# Fitting a minibinder to a mixed helix-and-strand surface

A binder for this site has to cover exposed hydrophobic side chains while accommodating the charges and backbone polar groups around them. The target, a DUF2380 domain-containing protein from Xanthomonadaceae, presents that mixture across helices, strands and loops. All structures and binding outcomes here are computational estimates, and none has been measured.

Target sequence: MLKPGMMLAALLLVLPASAAATDGPKRTVASAQEFLRQVLPGNRYVSTMMAEVIAKARREGLQARFDPVPPIVDADPVGHCRSYLIGEIANTWLVVRDPASGGSTESDFARMVGDDHVGSPDGFHFGSIRALRQDGSRVYLRFAGEQHDAELHLEGSEIASRVHAALDFLRRECDPAAATGF

Starting binder, 71 residues: MEEKAKFSVEKEYLEDGTIEVEVTLSKNGKTESKVLTFEKEDDENNYEIVKEVLFTMIALFKQILPLLKEE

Computed backbone of the complex, before any changes:
Amino acid sequence: MLKPGMMLAALLLVLPASAAATDGPKRTVASAQEFLRQVLPGNRYVSTMMAEVIAKARREGLQARFDPVPPIVDADPVGHCRSYLIGEIANTWLVVRDPASGGSTESDFARMVGDDHVGSPDGFHFGSIRALRQDGSRVYLRFAGEQHDAELHLEGSEIASRVHAALDFLRRECDPAAATGF
Amino acid sequence: MEEKAKFSVEKEYLEDGTIEVEVTLSKNGKTESKVLTFEKEDDENNYEIVKEVLFTMIALFKQILPLLKEE
Repeated sequence: MLKPGMMLAALLLVLPASAAATDGPKRTVASAQEFLRQVLPGNRYVSTMMAEVIAKARREGLQARFDPVPPIVDADPVGHCRSYLIGEIANTWLVVRDPASGGSTESDFARMVGDDHVGSPDGFHFGSIRALRQDGSRVYLRFAGEQHDAELHLEGSEIASRVHAALDFLRRECDPAAATGF
Repeated sequence: MEEKAKFSVEKEYLEDGTIEVEVTLSKNGKTESKVLTFEKEDDENNYEIVKEVLFTMIALFKQILPLLKEE
């Protein structure tokens, strides 16, 4: 039996496994919500309503954009499985252009909304996320009952991957149907 | 450079509790407007009011374009 030579190899294996298994932060709903609270502010946000406006313009043969895309200013937890996602629109213009004529208009978006903010004023529930997709530095979210994706525009693809992973964890952990076992 | 189109929103609270929102778009002396009507219960949470105002602005932009090309 080669246990003395295997003991040296086993010590090497034990050290890596032991350190990796016990030292990492565990993923919880609270820690995932805290991660989003820390990371999202300062990045950009296209709300579902903003996406609907862009889609409406496209159906009319027009091009609409928000300039700039609003920065996220609030991603705080509201409670278990619910966080804010609020964009500040005080300096955002809705720009609509007709490519056929070259005509355009620019509108103060905050004035049209009647508020300096867009997003979920009571927070959104992570269990309401029905689809989640990453494309480079952007993360797309489809909420229950909505036909258009909200968008998170992040600083780079690595942070977008971490945000995607946190949201995917939260949507699974916060799904009421998962609690029933179906 | 051509004059930028001017957009305005005027909200009026009526005695019966309805809210009238007039959306106006003007450019080069041409004006198109539409009045939207809402209940007072709609005023405070109004994702749908704001969406209707934004959609109306897009529709008015489409309507004003032919008028700008008439001589």

Residues belong to the binder unless marked as the target's. The binder's helix lays L54, F55, M57, I58 and F61 against a surface that includes target V53, L62, L94, V96 and M112. Near the binder's N terminus, a loop and the first strand meet target T105, E106 and S107. This design is the first running best.

## Trial 1: K51→A/M57→E/L65→M

K51→A/M57→E/L65→M gives a predicted loss. On the helix, A51 gives up a salt bridge to target E52, and M65 loses the packing against target D98. M57 lay against target L94, V96 and M112, whereas glutamate hydrogen-bonds to target S107. That bond may be poor compensation for lost hydrophobic cover.

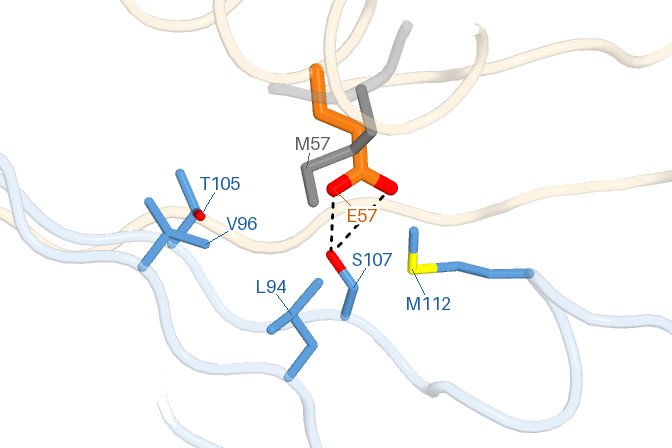
M57→E near target L94, V96, S107 and M112, with the old side chain gray, the new one orange and target residues blue. Only one of the repeated predictions is pictured each time, with dashes for its possible hydrogen bonds; only those that persist from model to model count as bonds in the text.

## Trial 2: Y47→L/I58→V/L65→V

With Y47→L/I58→V/L65→V, predicted binding is reduced. L47 still meets target M49 but lacks tyrosine's hydrogen bond to target E52. Position 58 exchanges target V53, K56, A57 and E60 for target L62, and V65 only grazes target S101. These smaller helix residues probably fill the interface less well.

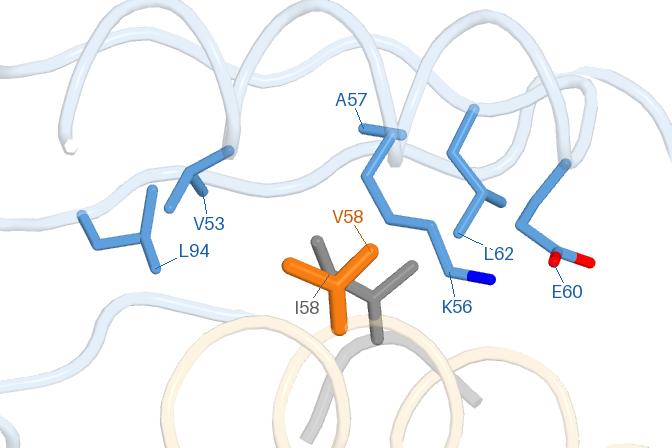
I58→V among target V53, K56, A57, E60 and L62.

## Trial 3: F7→Y/K51→A/M57→D

F7→Y/K51→A/M57→D is predicted to bind far more weakly. The model cannot place it reliably, so its contacts are unknown. Previously, strand residue F7 rested on target S107. Putting a short carboxylate at 57, beside target L94 and V96, plausibly costs more than adding a hydroxyl at 7, but the effects are not separated.

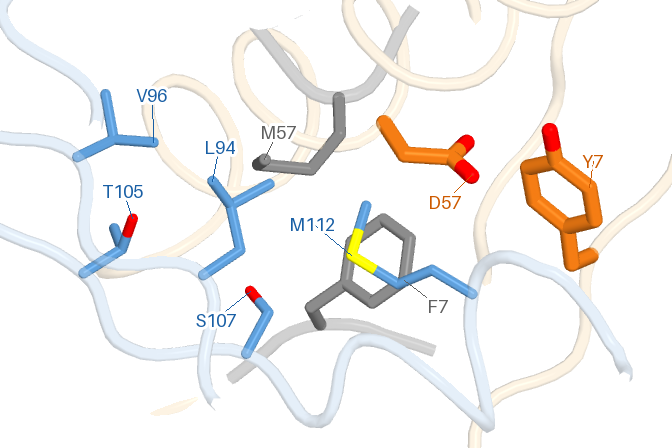
M57→D and F7→Y near target L94, V96, S107 and M112.

## Trial 4: S8→R/N46→K/V50→A

S8→R/N46→K/V50→A gives a predicted gain and becomes the running best. On the helix, K46 forms a salt bridge to target D115, where asparagine had no steady partner. A50 keeps contact with target V113 but releases target M49, which K51 now touches. Strand position 8 has no lasting contact either way. The new charge pair or the smaller residue at 50 could each contribute.

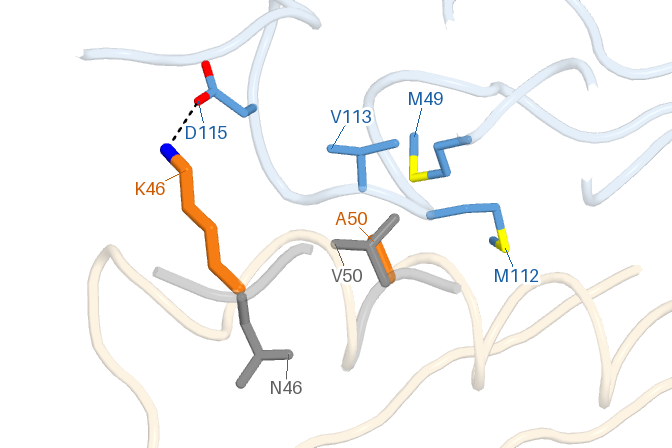
V50→A and N46→K beside target M49, V113 and D115.

## Trial 5: K4→D/V9→A/K62→E

K4→D/V9→A/K62→E brings a large predicted loss, with no dependable binding geometry. In the running best, K4 pairs with target E106, V9 touches target M112, and K62 hydrogen-bonds to the backbone of target E60. Both charge reversals put acids near acids, suggesting repulsion, while alanine offers less surface for packing.

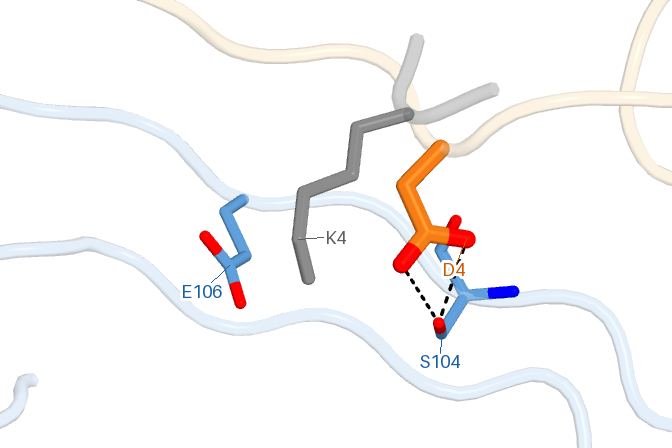
K4→D with target S104 and E106.

## Trial 6: K51→L/M57→Q/I58→R

K51→L/M57→Q/I58→R is much less likely to bind, by the model, and its placement is uncertain. Leucine cannot maintain the salt bridge to target E52. The other replacements put polar groups where M57 met target L94 and I58 met target V53, K56 and A57. Stripping water from those groups is probably costly.

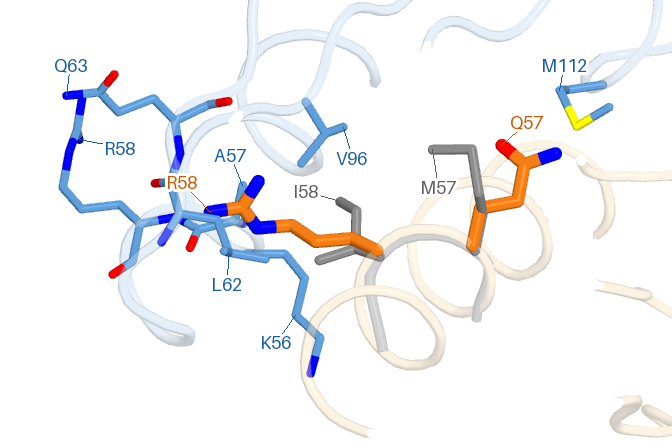
I58→R and M57→Q, laid onto the earlier design's pose, near target K56, A57, V96 and M112.

## Trial 7: M57→Q/K62→R/L65→F

M57→Q/K62→R/L65→F underperforms in silico. Q57 leaves target L94 to hydrogen-bond with target S107, much as glutamate did. R62 preserves the bond to the backbone of target E60, and position 65 shifts from target D98 to G103. The repeated pattern at 57 suggests that nonpolar packing is worth more there than a hydrogen bond.

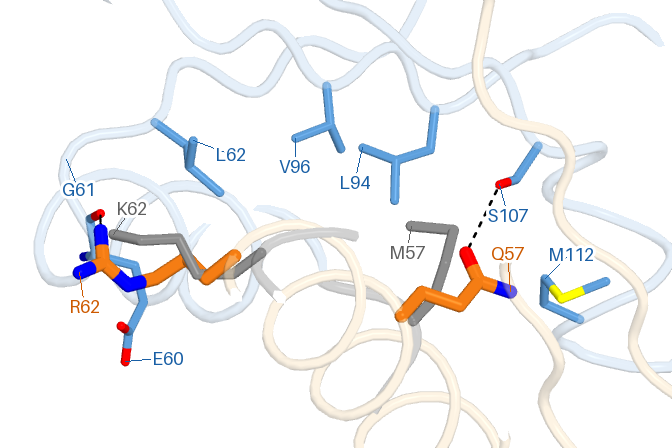
K62→R and M57→Q with target E60, L62, L94 and S107.

## Trial 8: K46→H/I58→W/L65→R

Predicted binding falls sharply with K46→H/I58→W/L65→R, and no trustworthy complex emerges. Tryptophan may be too bulky for isoleucine's place against target V53, K56 and A57. Mostly neutral histidine is also a weaker partner for target D115. Arginine could in principle pair with target D98, but any such benefit fails to rescue the combination.

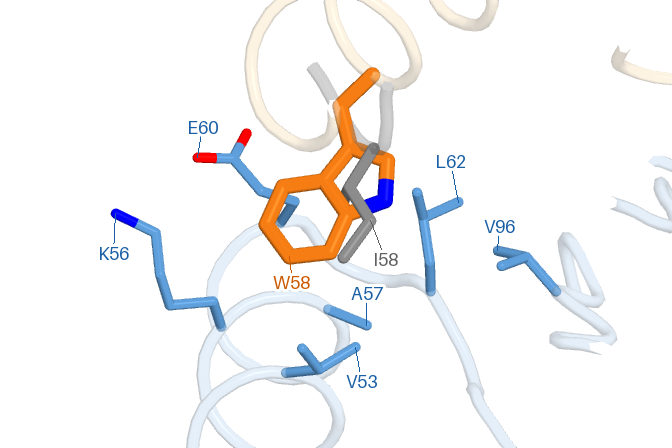
I58→W among target V53, K56, A57 and V96.

## Trial 9: A5→V/Y47→F/F61→W

A5→V/Y47→F/F61→W is predicted to bind more weakly. Loop residue V5 gains a backbone hydrogen bond with target S104. F47 loses tyrosine's bond to the backbone of target G119 and moves from target M49 to V113. W61 keeps phenylalanine's neighbours, including target L62, V96 and T105. These mixed changes identify no single cause.

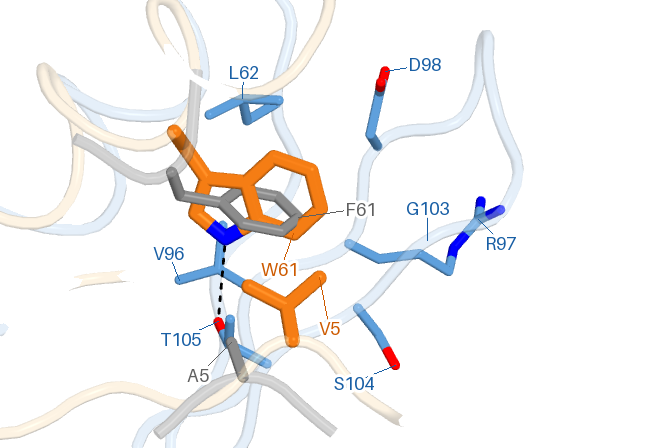
F61→W and A5→V near target L62, V96, S104 and T105.

## Trial 10: A50→M/I58→D/F61→E

A50→M/I58→D/F61→E produces a large predicted loss, leaving the binder's position unresolved. Carboxylates replace I58, which lay along a target helix, and F61, which reached from target L62 across the strands. Burying charge there is probably unfavorable, and methionine at 50 may also crowd target V113.

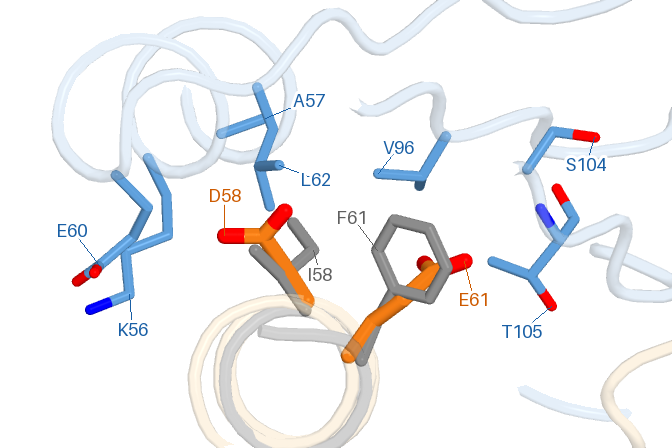
F61→E and I58→D, laid onto the earlier design's pose, near target A57, E60, L62 and V96.

## Trial 11: K46→N/Y47→T/V53→I

After K46→N/Y47→T/V53→I, predicted binding is essentially unchanged, and the running best stays. N46 loses the salt bridge to target D115. T47 retains contact with target M49 without bonding to target G119, and position 53 still just brushes target M112. This end of the helix seems tolerant, which cautions against crediting trial 4 to K46 alone.

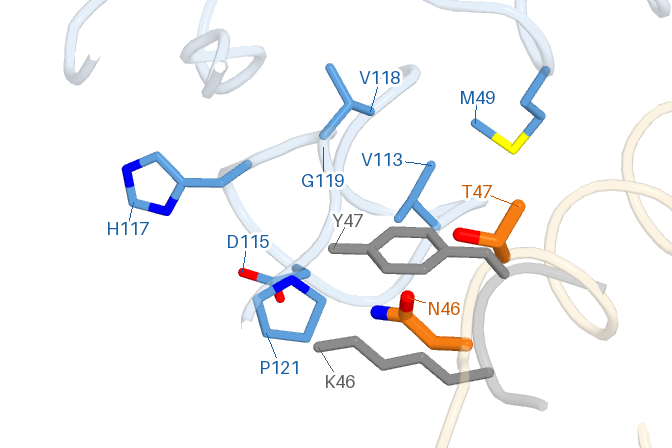
Y47→T and K46→N beside target M49, D115 and G119.

## Trial 12: A50→L/K51→N/M57→I

A50→L/K51→N/M57→I greatly underperforms in silico, without a reliable structure to interpret. Leucine may overfill the space by target V113, and asparagine lacks the charge that paired with target E52. Branched isoleucine may not reach target L94 as flexible methionine does, so hydrophobicity alone may be insufficient at 57.

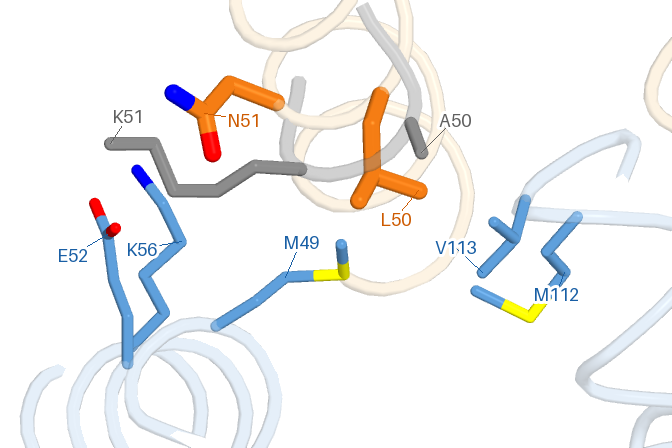
A50→L and K51→N near target M49, E52 and V113.

## Trial 13: E2→G/K4→Q/L25→V

E2→G/K4→Q/L25→V is predicted to bind far more tightly and becomes the running best. Q4 hydrogen-bonds to target E106 in place of lysine's salt bridge. G2 lightly touches target G102, while strand position 25 loses its marginal contact with target T105.

The backbone of A5 gains hydrogen bonds to target S104 and T105, suggesting that the loop settles better along the target strand. The bond to target S104 also appeared in trials 1 and 9, however, so it does not guarantee a gain, and no single replacement can take the credit.

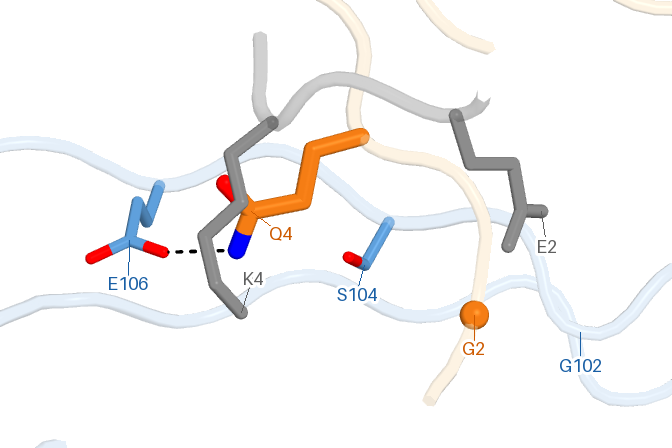
K4→Q and E2→G with target G102, S104 and E106.

## Trial 14: E3→G/E20→R/K27→F

E3→G/E20→R/K27→F leaves predicted binding about the same and is not carried forward. Loop position 3 bonds to target S104 through its backbone, which glycine preserves. Positions 20 and 27, on the second strand, have no persistent target partners before or after.

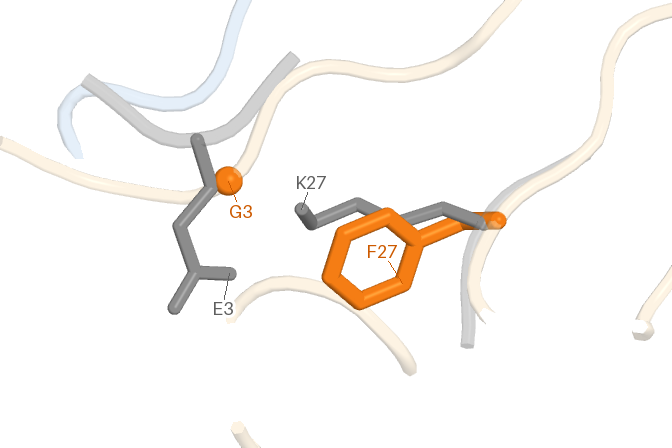
E3→G and K27→F, with no target residue close enough to be drawn.

## Trial 15: Q4→I/Y47→F/F55→E

With Q4→I/Y47→F/F55→E, predicted binding is greatly reduced. I4 touches target E106 but loses the hydrogen bond. F47 gives up packing on target V113 and V118 and a bond to the backbone of target H117. E55 forms a salt bridge with target K56 but abandons phenylalanine's contacts with target E52 and V53. The new charge pair apparently cannot repay these combined losses.

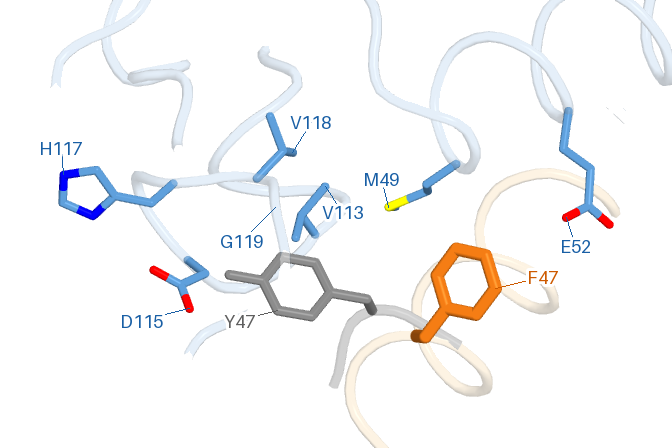
Y47→F near target M49, V113, H117 and V118.

## The resulting design

The overall best comes from trial 13 and carries E2→G/K4→Q/S8→R/L25→V/N46→K/V50→A. It is predicted to bind far more tightly than the start, with a confidently modelled interface.

Final sequence: MGEQAKFRVEKEYLEDGTIEVEVTVSKNGKTESKVLTFEKEDDENKYEIAKEVLFTMIALFKQILPLLKEE

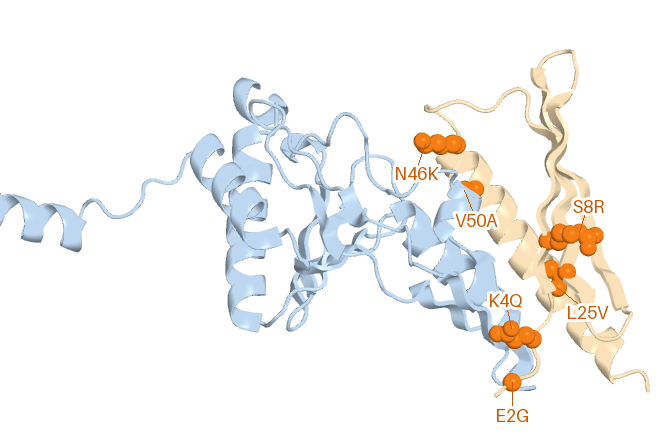
The whole final complex, with the target pale blue, the binder pale orange and side chains that differ from the start as orange spheres.

## What this target wants

The predictions favor a hydrophobic helix face of L54, F55, M57, I58 and F61, covering target V53, L62, L94, V96 and M112. Shape appears to matter, with flexible methionine at 57, medium-sized isoleucine at 58 and phenylalanine at 55 and 61. These preferences are inferred from grouped replacements, and L54 was never varied.

Around that face, the favored design has a small residue at 50, K51 paired with target E52, a hydrogen-bond donor at 62 for the backbone of target E60, and leucine at 65. Its N-terminal loop makes backbone bonds to target S104 and T105, with neutral, polar Q4 beside target E106. K46 and Y47 add contacts but appear more negotiable.

The predictions argue against charged or polar replacements on the hydrophobic face, extra bulk at 50 or 58, and acids at 4 and 62, next to the target's own glutamates.